# Designing a minibinder against a Gp84-like domain-containing protein

Our target is a Gp84-like domain-containing protein from an unclassified Fromanvirus.

Target sequence: MYQLTLTKHHDPDGTLVVTGDSITKLLEAMNEAADRHGYYTTWIEPRSHGNIFRLDDDTEPVGAWEVSKL

Starting binder: DDDDDDDDDDDEELAIAFMFVRRDLRLAKHKFRRAASSGSERDIRRFYLQLERLRYLLERLYSFKNVSESARRSISRFAEKVAEFERLYRRLRQ

Structure prediction before any mutation:
């Protein structure tokens, strides 16, 4: 069981938590949602974390994602 | 493959890595097109930062052990694309 946590750098109350049995499926769902909302994600560590950027202004990250094992 | 090596984590991690490769390559193309069209320093820097991310991904891909022949070919193709984007970046700097 894994937990994907998405945080916003300027709004910690906007933290979103999703759980699932597969890291790959969690990340696929995250990336699909990011595409729909005009964001993209980066991979800093496989299976652990990365940054979230706006597609139209990606000079600084607007958030981060992290996978942890429950 | 249960006998000796712990290859299952590498297979899943490799799939995750290629998921990001595909998305980051698409974004690099978009950032190149924007930089080439605008010529602005901001867009050229954004394209450069995307190249840094591609190089990081390539380095991580080279760290996988016991990859299949198909995976090795995919990594080589990705390396060729990174080299192409590096050449495009140098042209933009001129």
């Amino acid at each position: 069981m894994y937990q994907l946590t998405l945080t916003k750098h300027h709004d910690p109350d906007g933290t979103l938590v999703v759980t699932g049995d597969s890291i790959t499926k969690l990340l696929e769902a995250m990336n699909e949602a990011a595409d729909r909302h005009g964001y993209y994600t980066t991979w800093i560590e496989p299976r652990s974390h990365g940054n979230i950027f706006r597609l139209d202004d990606d000079t600084e990250p607007v958030g981060a994602w992290e996978v942890s094992k429950l | 493959d249960d006998d000796d090596d712990d290859d299952d984590d590498d297979d899943e991690e490799l799939a995750i890595a290629f998921m990001f490769v595909r998305r980051d390559l698409r974004l690099a193309k978009h950032k190149f097109r924007r930089a080439a069209s605008s010529g602005s320093e901001r867009d050229i820097r954004r394209f450069y930062l995307q190249l840094e991310r591609l190089r990081y991904l390539l380095e991580r891909l080279y760290s996988f052990k016991n990859v299949s022949e198909s995976a090795r070919r995919s990594i080589s193709r990705f390396a060729e694309k990174v080299a192409e984007f590096e050449r495009l970046y140098r042209r933009l700097r001129q």

Every structure and binding outcome we discuss comes from a prediction model, and none has been measured.

## p.Ala17Gly + p.Lys31Phe

Our first mutant, p.Ala17Gly + p.Lys31Phe, is predicted to strengthen binding greatly. Both substitutions lie in binder helix 1. Gly17 gives up alanine's contact with target Trp43, while position 31 trades a salt bridge to target Asp58 for a ring against target Tyr40. Binder Asp24 also gains a hydrogen bond to target Trp43. Aromatic contact may be worth more than the charge pair, but we cannot yet divide the credit. This becomes the running best.

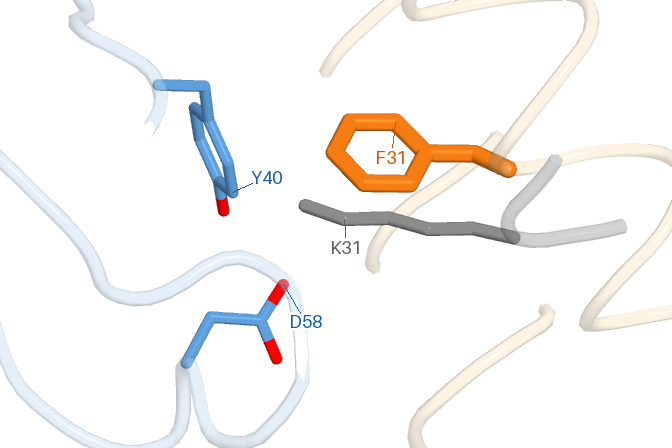
Here is p.Lys31Phe near target Tyr40 and Asp58, with the old side chain gray, the new one orange and target residues blue. These views use one predicted model apiece and draw its polar contacts as dashes; the description keeps to bonds found in a majority of the models.

## p.Arg60Tyr

In helix 2, p.Arg60Tyr is predicted to impair binding severely. Tyrosine reaches target Pro46 but forfeits arginine's salt bridge to target Glu45, and binder Arg53 loses touch with target Trp43. In this pose, the ring apparently cannot repay those losses, so arginine stays.

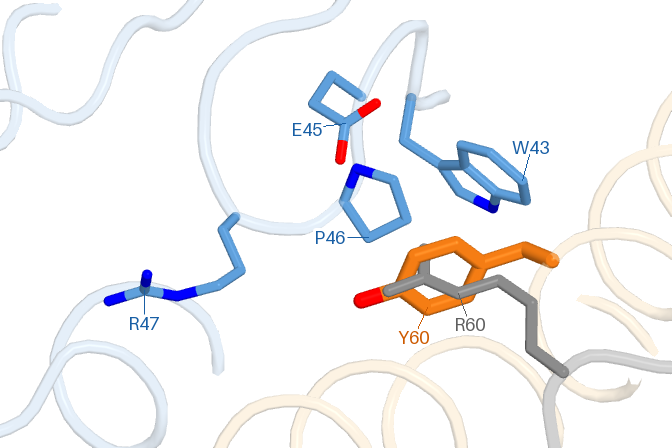
Position 60 is shown for p.Arg60Tyr, with target Trp43, Glu45, Pro46 and Arg47.

## p.Ala15Glu

The helix 1 substitution p.Ala15Glu is predicted to weaken binding, though with some doubt. Alanine only grazes target Thr24, and glutamate makes fuller contact, which hardly explains a decline. We keep alanine.

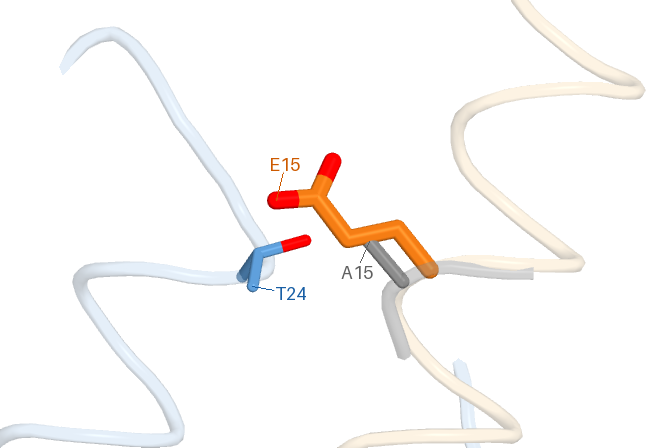
We see p.Ala15Glu beside target Thr24.

## p.Ile16Met + p.Leu27Val

Together, p.Ile16Met + p.Leu27Val are predicted to weaken binding sharply. In the running best, Ile16 meets target Ile23, Thr24 and Pro46, and binder Leu27 meets target Tyr40. The mutant cannot be placed reliably on the target, so we have no new contacts to read, and we drop both.

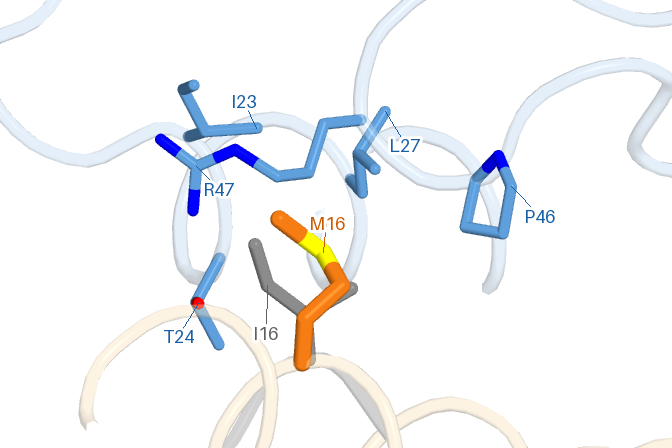
The p.Ile16Met site appears with target Ile23, Thr24, Leu27, Pro46 and Arg47.

## p.Arg46His + p.Leu57Met

With p.Arg46His + p.Leu57Met, both in helix 2, the changes are predicted to impair binding. Histidine keeps a hydrogen bond to the backbone of target Asp58 but loses the salt bridge, while methionine touches target Trp43 and Pro46 just as leucine does. Binder Glu13 also nears the like-charged target Glu45. Poorer electrostatics is a plausible cause, and neither substitution stays.

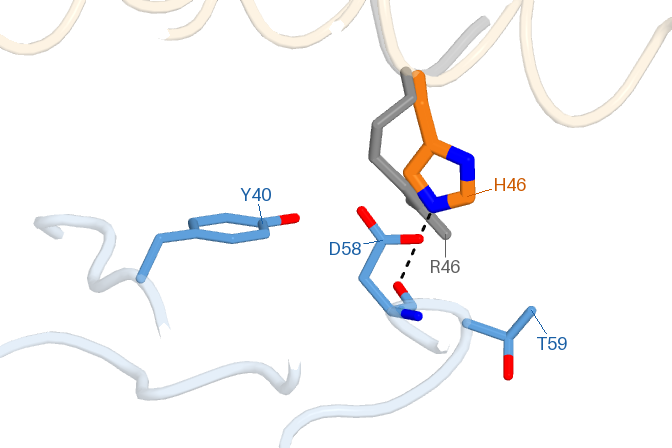
This view shows p.Arg46His with target Tyr40, Asp58 and Thr59.

## p.Met19Val

Back in helix 1, p.Met19Val is predicted to leave binding about the same. Valine preserves methionine's contacts with target Leu27 and Glu28 and adds Thr24. A smaller hydrophobic side chain seems sufficient, but the running best keeps methionine.

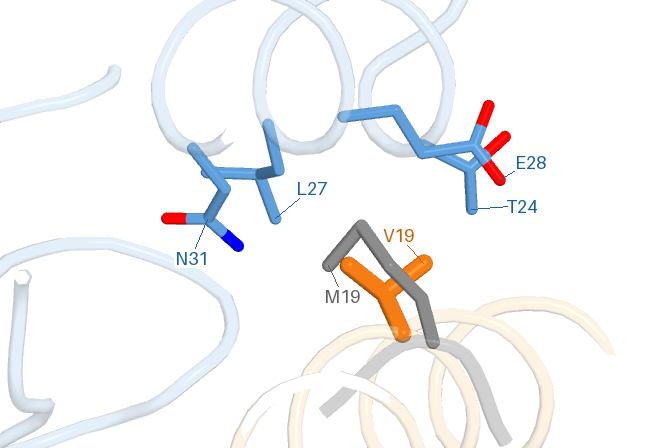
Target Thr24, Leu27, Glu28 and Asn31 accompany p.Met19Val.

## p.Asp24Tyr

Next, p.Asp24Tyr in helix 1 is predicted to improve binding. Aspartate hydrogen-bonds to target Trp43; tyrosine bonds to that residue's backbone and also rests against target Thr42. The pose shifts, bringing binder Ile16 onto target Leu27 and Trp43. Tyrosine probably suits this strand because it offers both a polar group and a broad surface. We carry it forward.

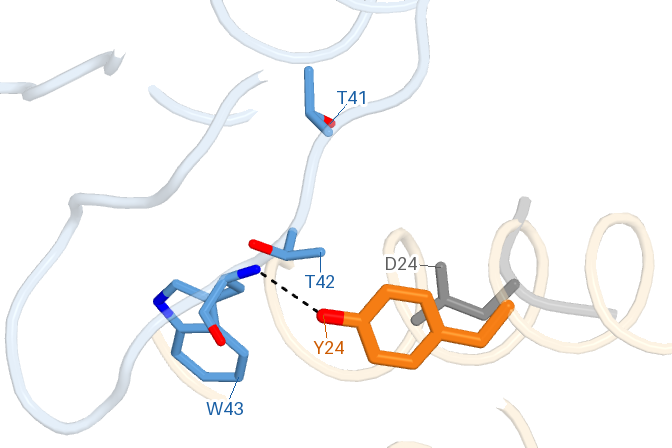
We see p.Asp24Tyr alongside target Thr41, Thr42 and Trp43.

## p.Asp7Thr

Near the binder's acidic N-terminus, p.Asp7Thr is predicted to make little difference to binding. Neither side chain holds a lasting contact with the target, and the running best stands.

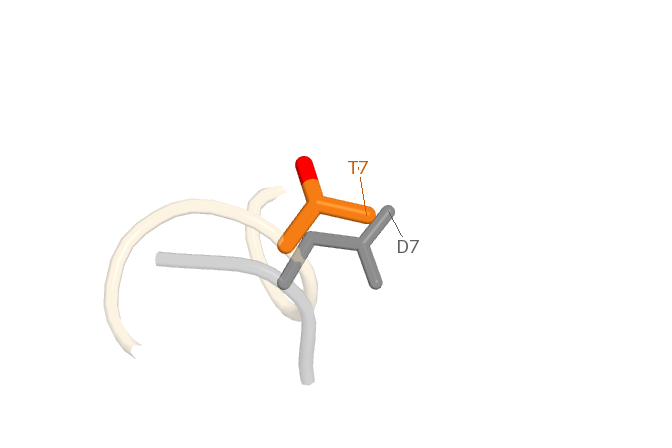
The p.Asp7Thr site has no target residue close enough to draw.

## p.Phe31Lys

The reversion p.Phe31Lys is predicted to weaken binding greatly. Lysine recovers its salt bridge to target Asp58, and binder Arg53 forms one too, but the ring's contacts with target Tyr40 and Leu55 disappear. With position 31 now isolated, we can infer that this patch prefers a hydrophobic ring to a charge. Phenylalanine stays.

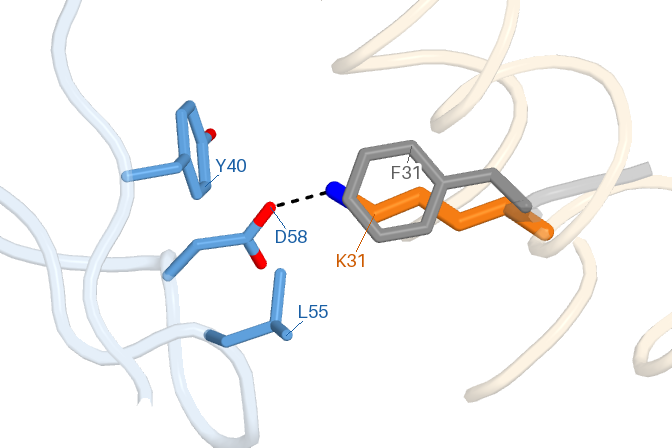
Here p.Phe31Lys appears with target Tyr40, Leu55 and Asp58.

## p.Arg60Tyr, with Tyr24 present

On the current running best, p.Arg60Tyr is predicted to strengthen binding. Since Tyr24 shifted the pose, Arg60 merely touches target Glu45, without a salt bridge. Tyrosine keeps that contact and adds target Trp43 and Pro46. So the same substitution gives the opposite result, probably because there is now less to lose and more surface within reach. Tyr60 joins the running best.

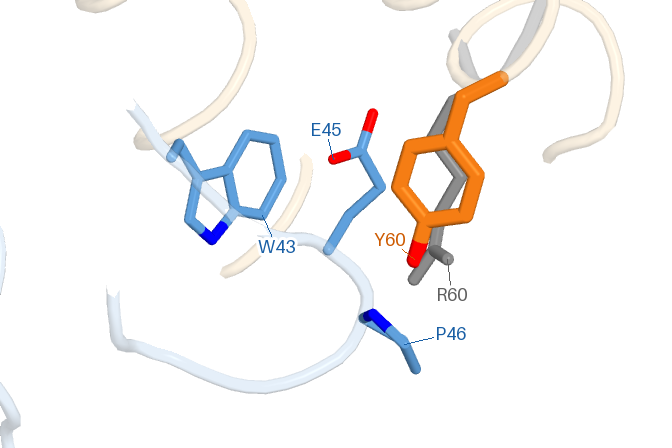
Target Trp43, Glu45 and Pro46 are drawn around p.Arg60Tyr.

## p.Phe20Pro + p.Arg53Met

The pair p.Phe20Pro + p.Arg53Met is predicted to impair binding heavily. Phe20 spans target Thr41, Thr42, Trp43 and Trp65, whereas proline, in a different pose, only brushes target Glu28. Met53, in helix 2, keeps arginine's contact with target Thr42 and adds Trp43. We suspect proline, which removes a central ring and tends to disrupt helices, but it is not tested alone. Both are discarded.

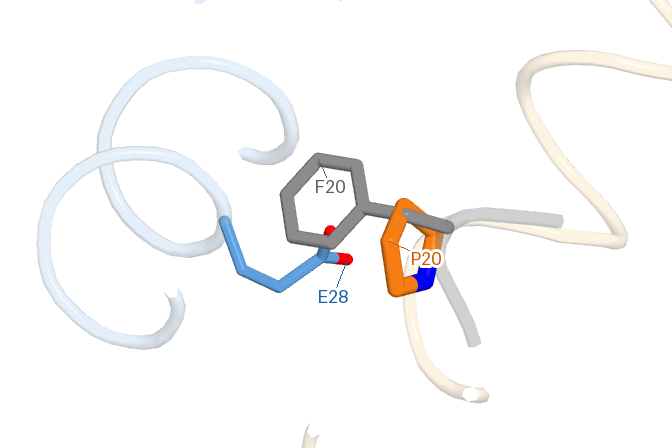
For p.Phe20Pro, the old binder is laid onto the new pose near target Glu28.

## p.Ala15Glu + p.Ile16Met

Combining p.Ala15Glu + p.Ile16Met is predicted to leave binding essentially unchanged. Position 15 still skims target Thr24. Methionine retains isoleucine's contacts with target Ile23, Leu27 and Trp43 and reaches Ser48, so in this setting either hydrophobic residue seems acceptable. We adopt neither substitution.

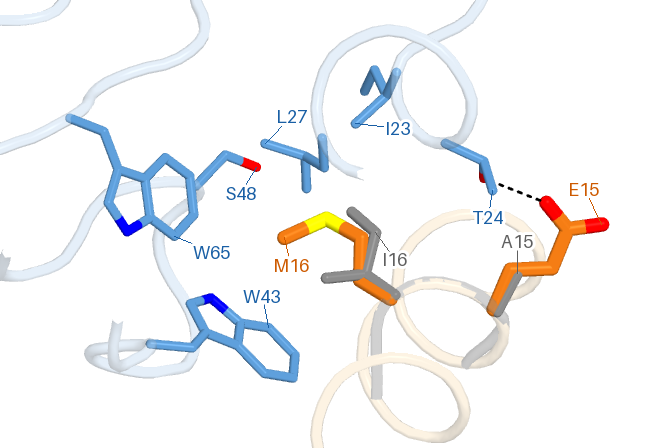
We see p.Ala15Glu + p.Ile16Met with target Ile23, Thr24, Leu27, Trp43, Ser48 and Trp65.

## p.Tyr56Arg + p.Glu80Arg

For p.Tyr56Arg + p.Glu80Arg, binding is predicted to hold steady. In helix 2, position 56 loosens its contact with target Glu45, while position 80, in helix 3, has no lasting target contact either way. Binder His30 and Phe31 lose touch with target Leu55 and Tyr40, respectively, at no evident cost. The running best stands.

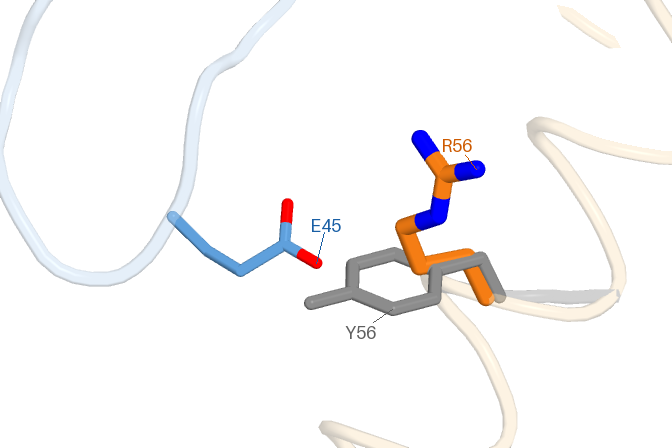
This is p.Tyr56Arg next to target Glu45.

## p.Glu13Asp + p.Arg53Ser

The mutant p.Glu13Asp + p.Arg53Ser is predicted to weaken binding considerably. In helix 1, position 13 leaves target Trp43 and Pro46 for a salt bridge with target Arg47. Serine loses arginine's contact with target Thr42, and binder Glu12, Met19 and Phe20 each shed a contact. Shorter side chains may support the pose poorly, though either could be responsible. We keep neither.

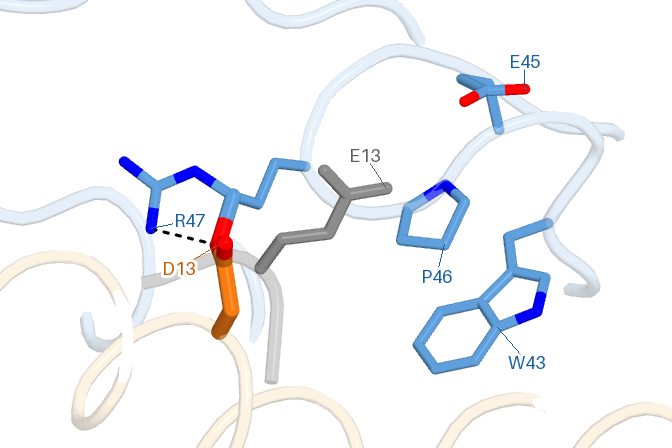
Target Trp43, Glu45, Pro46 and Arg47 frame p.Glu13Asp.

## p.Ala15Val + p.Arg53His

Introducing p.Ala15Val + p.Arg53His is predicted to impair binding severely. Alanine lightly touches target Thr24 and arginine lies against target Thr42, but the mutant's placement is too uncertain for comparison. Every replacement of Arg53 accompanies a large decline, though always with a second substitution. Both are dropped.

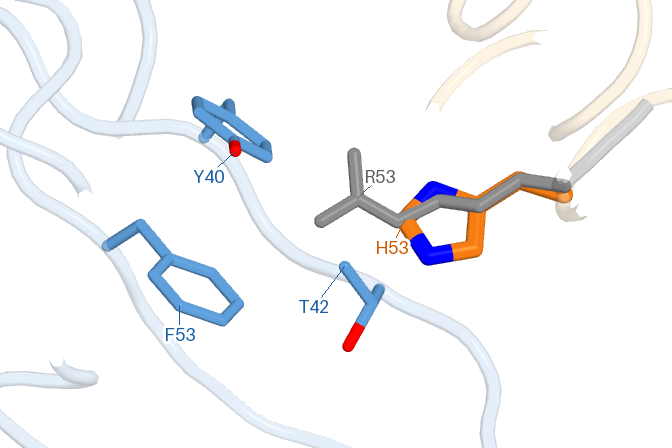
The p.Arg53His site is shown with target Tyr40, Thr42 and Phe53.

## p.Leu27Met + p.Leu57Phe

Now p.Leu27Met + p.Leu57Phe, which is predicted to weaken binding drastically. These binder leucines contact target Tyr40 and Trp43, respectively, and without them no dependable pose emerges. Phenylalanine might crowd the tryptophan, but we have no contacts to confirm it. Both leucines stay.

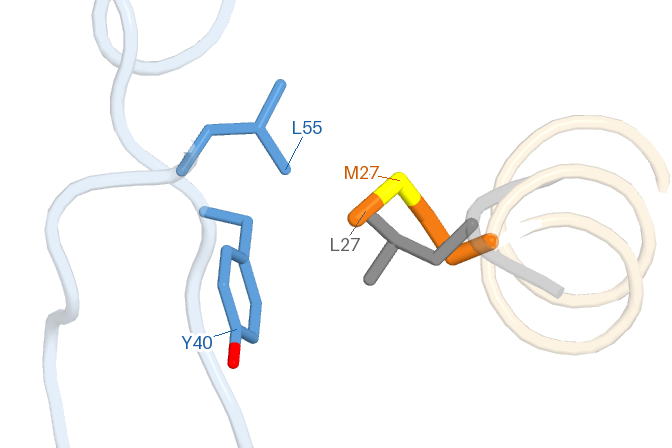
Here is p.Leu27Met near target Tyr40 and Leu55.

## p.Tyr56Arg

Alone, p.Tyr56Arg is predicted to neither strengthen nor weaken binding appreciably. Arginine turns tyrosine's contact with target Glu45 into a salt bridge, but binder His30 and Phe31 lose their contacts at the target's Tyr40 and Leu55 patch. The effects may cancel, and we retain tyrosine.

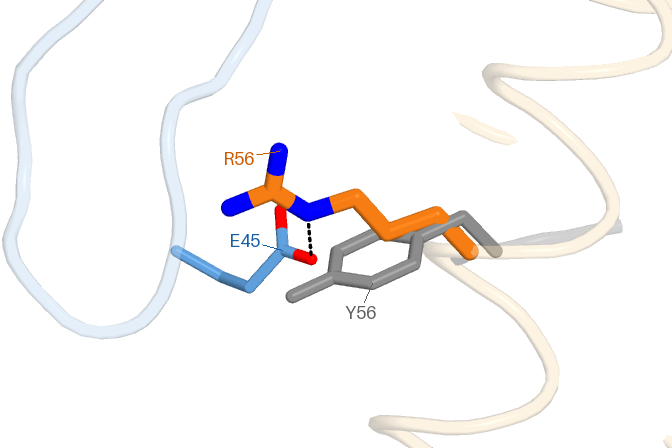
The single substitution p.Tyr56Arg appears beside target Glu45.

## p.Glu12Lys + p.Leu27Met

In helix 1, p.Glu12Lys + p.Leu27Met is predicted to impair binding. Position 12 exchanges contact with target Ile23 for a hydrogen bond to target Tyr2, placing its positive charge near target Lys69. Methionine still meets target Tyr40, but binder Arg23 loses its hydrogen bond to the backbone of target Asn31. Repulsion may contribute, although methionine could too. Neither goes forward.

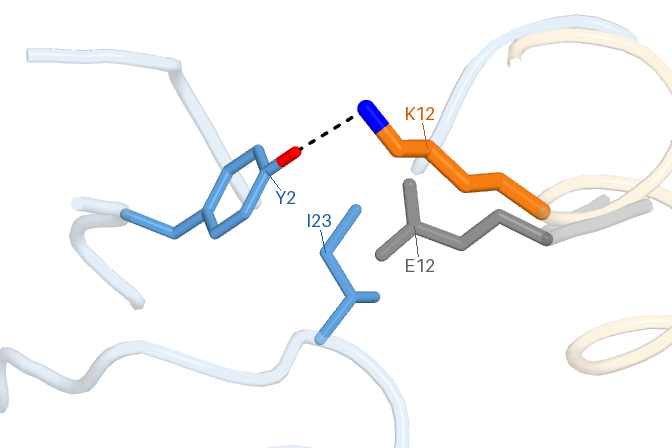
We see p.Glu12Lys with target Tyr2 and Ile23.

## p.Met19Ser

The substitution p.Met19Ser is predicted to weaken binding greatly. Serine holds none of methionine's contacts with target Thr24, Leu27 and Glu28. Since valine is tolerated earlier, this position seems to need some nonpolar bulk more than length. Methionine stays.

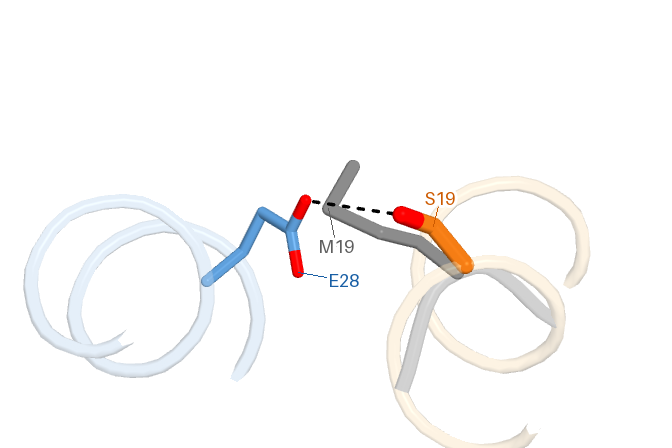
For p.Met19Ser, the old binder is overlaid on the new pose near target Glu28.

## What this target wants

The overall best is p.Ala17Gly + p.Asp24Tyr + p.Lys31Phe + p.Arg60Tyr. It has a confidently modelled interface and is predicted to bind far better than the starting design.

Final binder: DDDDDDDDDDDEELAIGFMFVRRYLRLAKHFFRRAASSGSERDIRRFYLQLERLRYLLEYLYSFKNVSESARRSISRFAEKVAEFERLYRRLRQ

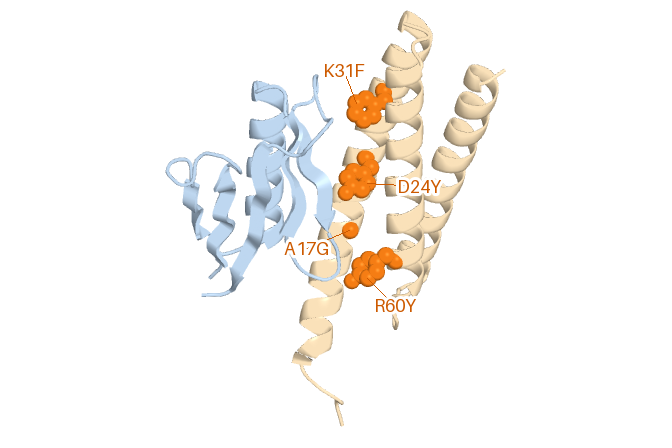
The whole complex shows the target in pale blue, the binder in pale orange and the changed side chains as orange spheres.

The predictions favor aromatic side chains over the target's strand from Tyr40 to Trp43 and its surroundings. Binder Phe20 sits centrally, Tyr24 adds a backbone hydrogen bond, and Phe31 covers target Tyr40 and Leu55. Tyr60 covers target Trp43, Glu45 and Pro46, but helps only once Tyr24 is present. Gly17's own contribution remains unknown.

Around these rings, they favor hydrophobic residues at binder positions 16 and 19, facing the target helix, and the original leucines at 27 and 57. Binder Arg23 and Arg46 pair with target Asp35 and Asp58, and Arg53 seems worth keeping, although none of these arginines is tested alone. Binder positions 7, 56 and 80 tolerate the substitutions tried.

They disfavor serine at binder position 19 and lysine at 31 and, on evidence from paired substitutions, proline at 20, shorter side chains at 13 and 53, and a positive charge at 12. A new salt bridge does not reliably repay lost surface contact, and whenever the pose shifts, a discarded substitution may deserve another look.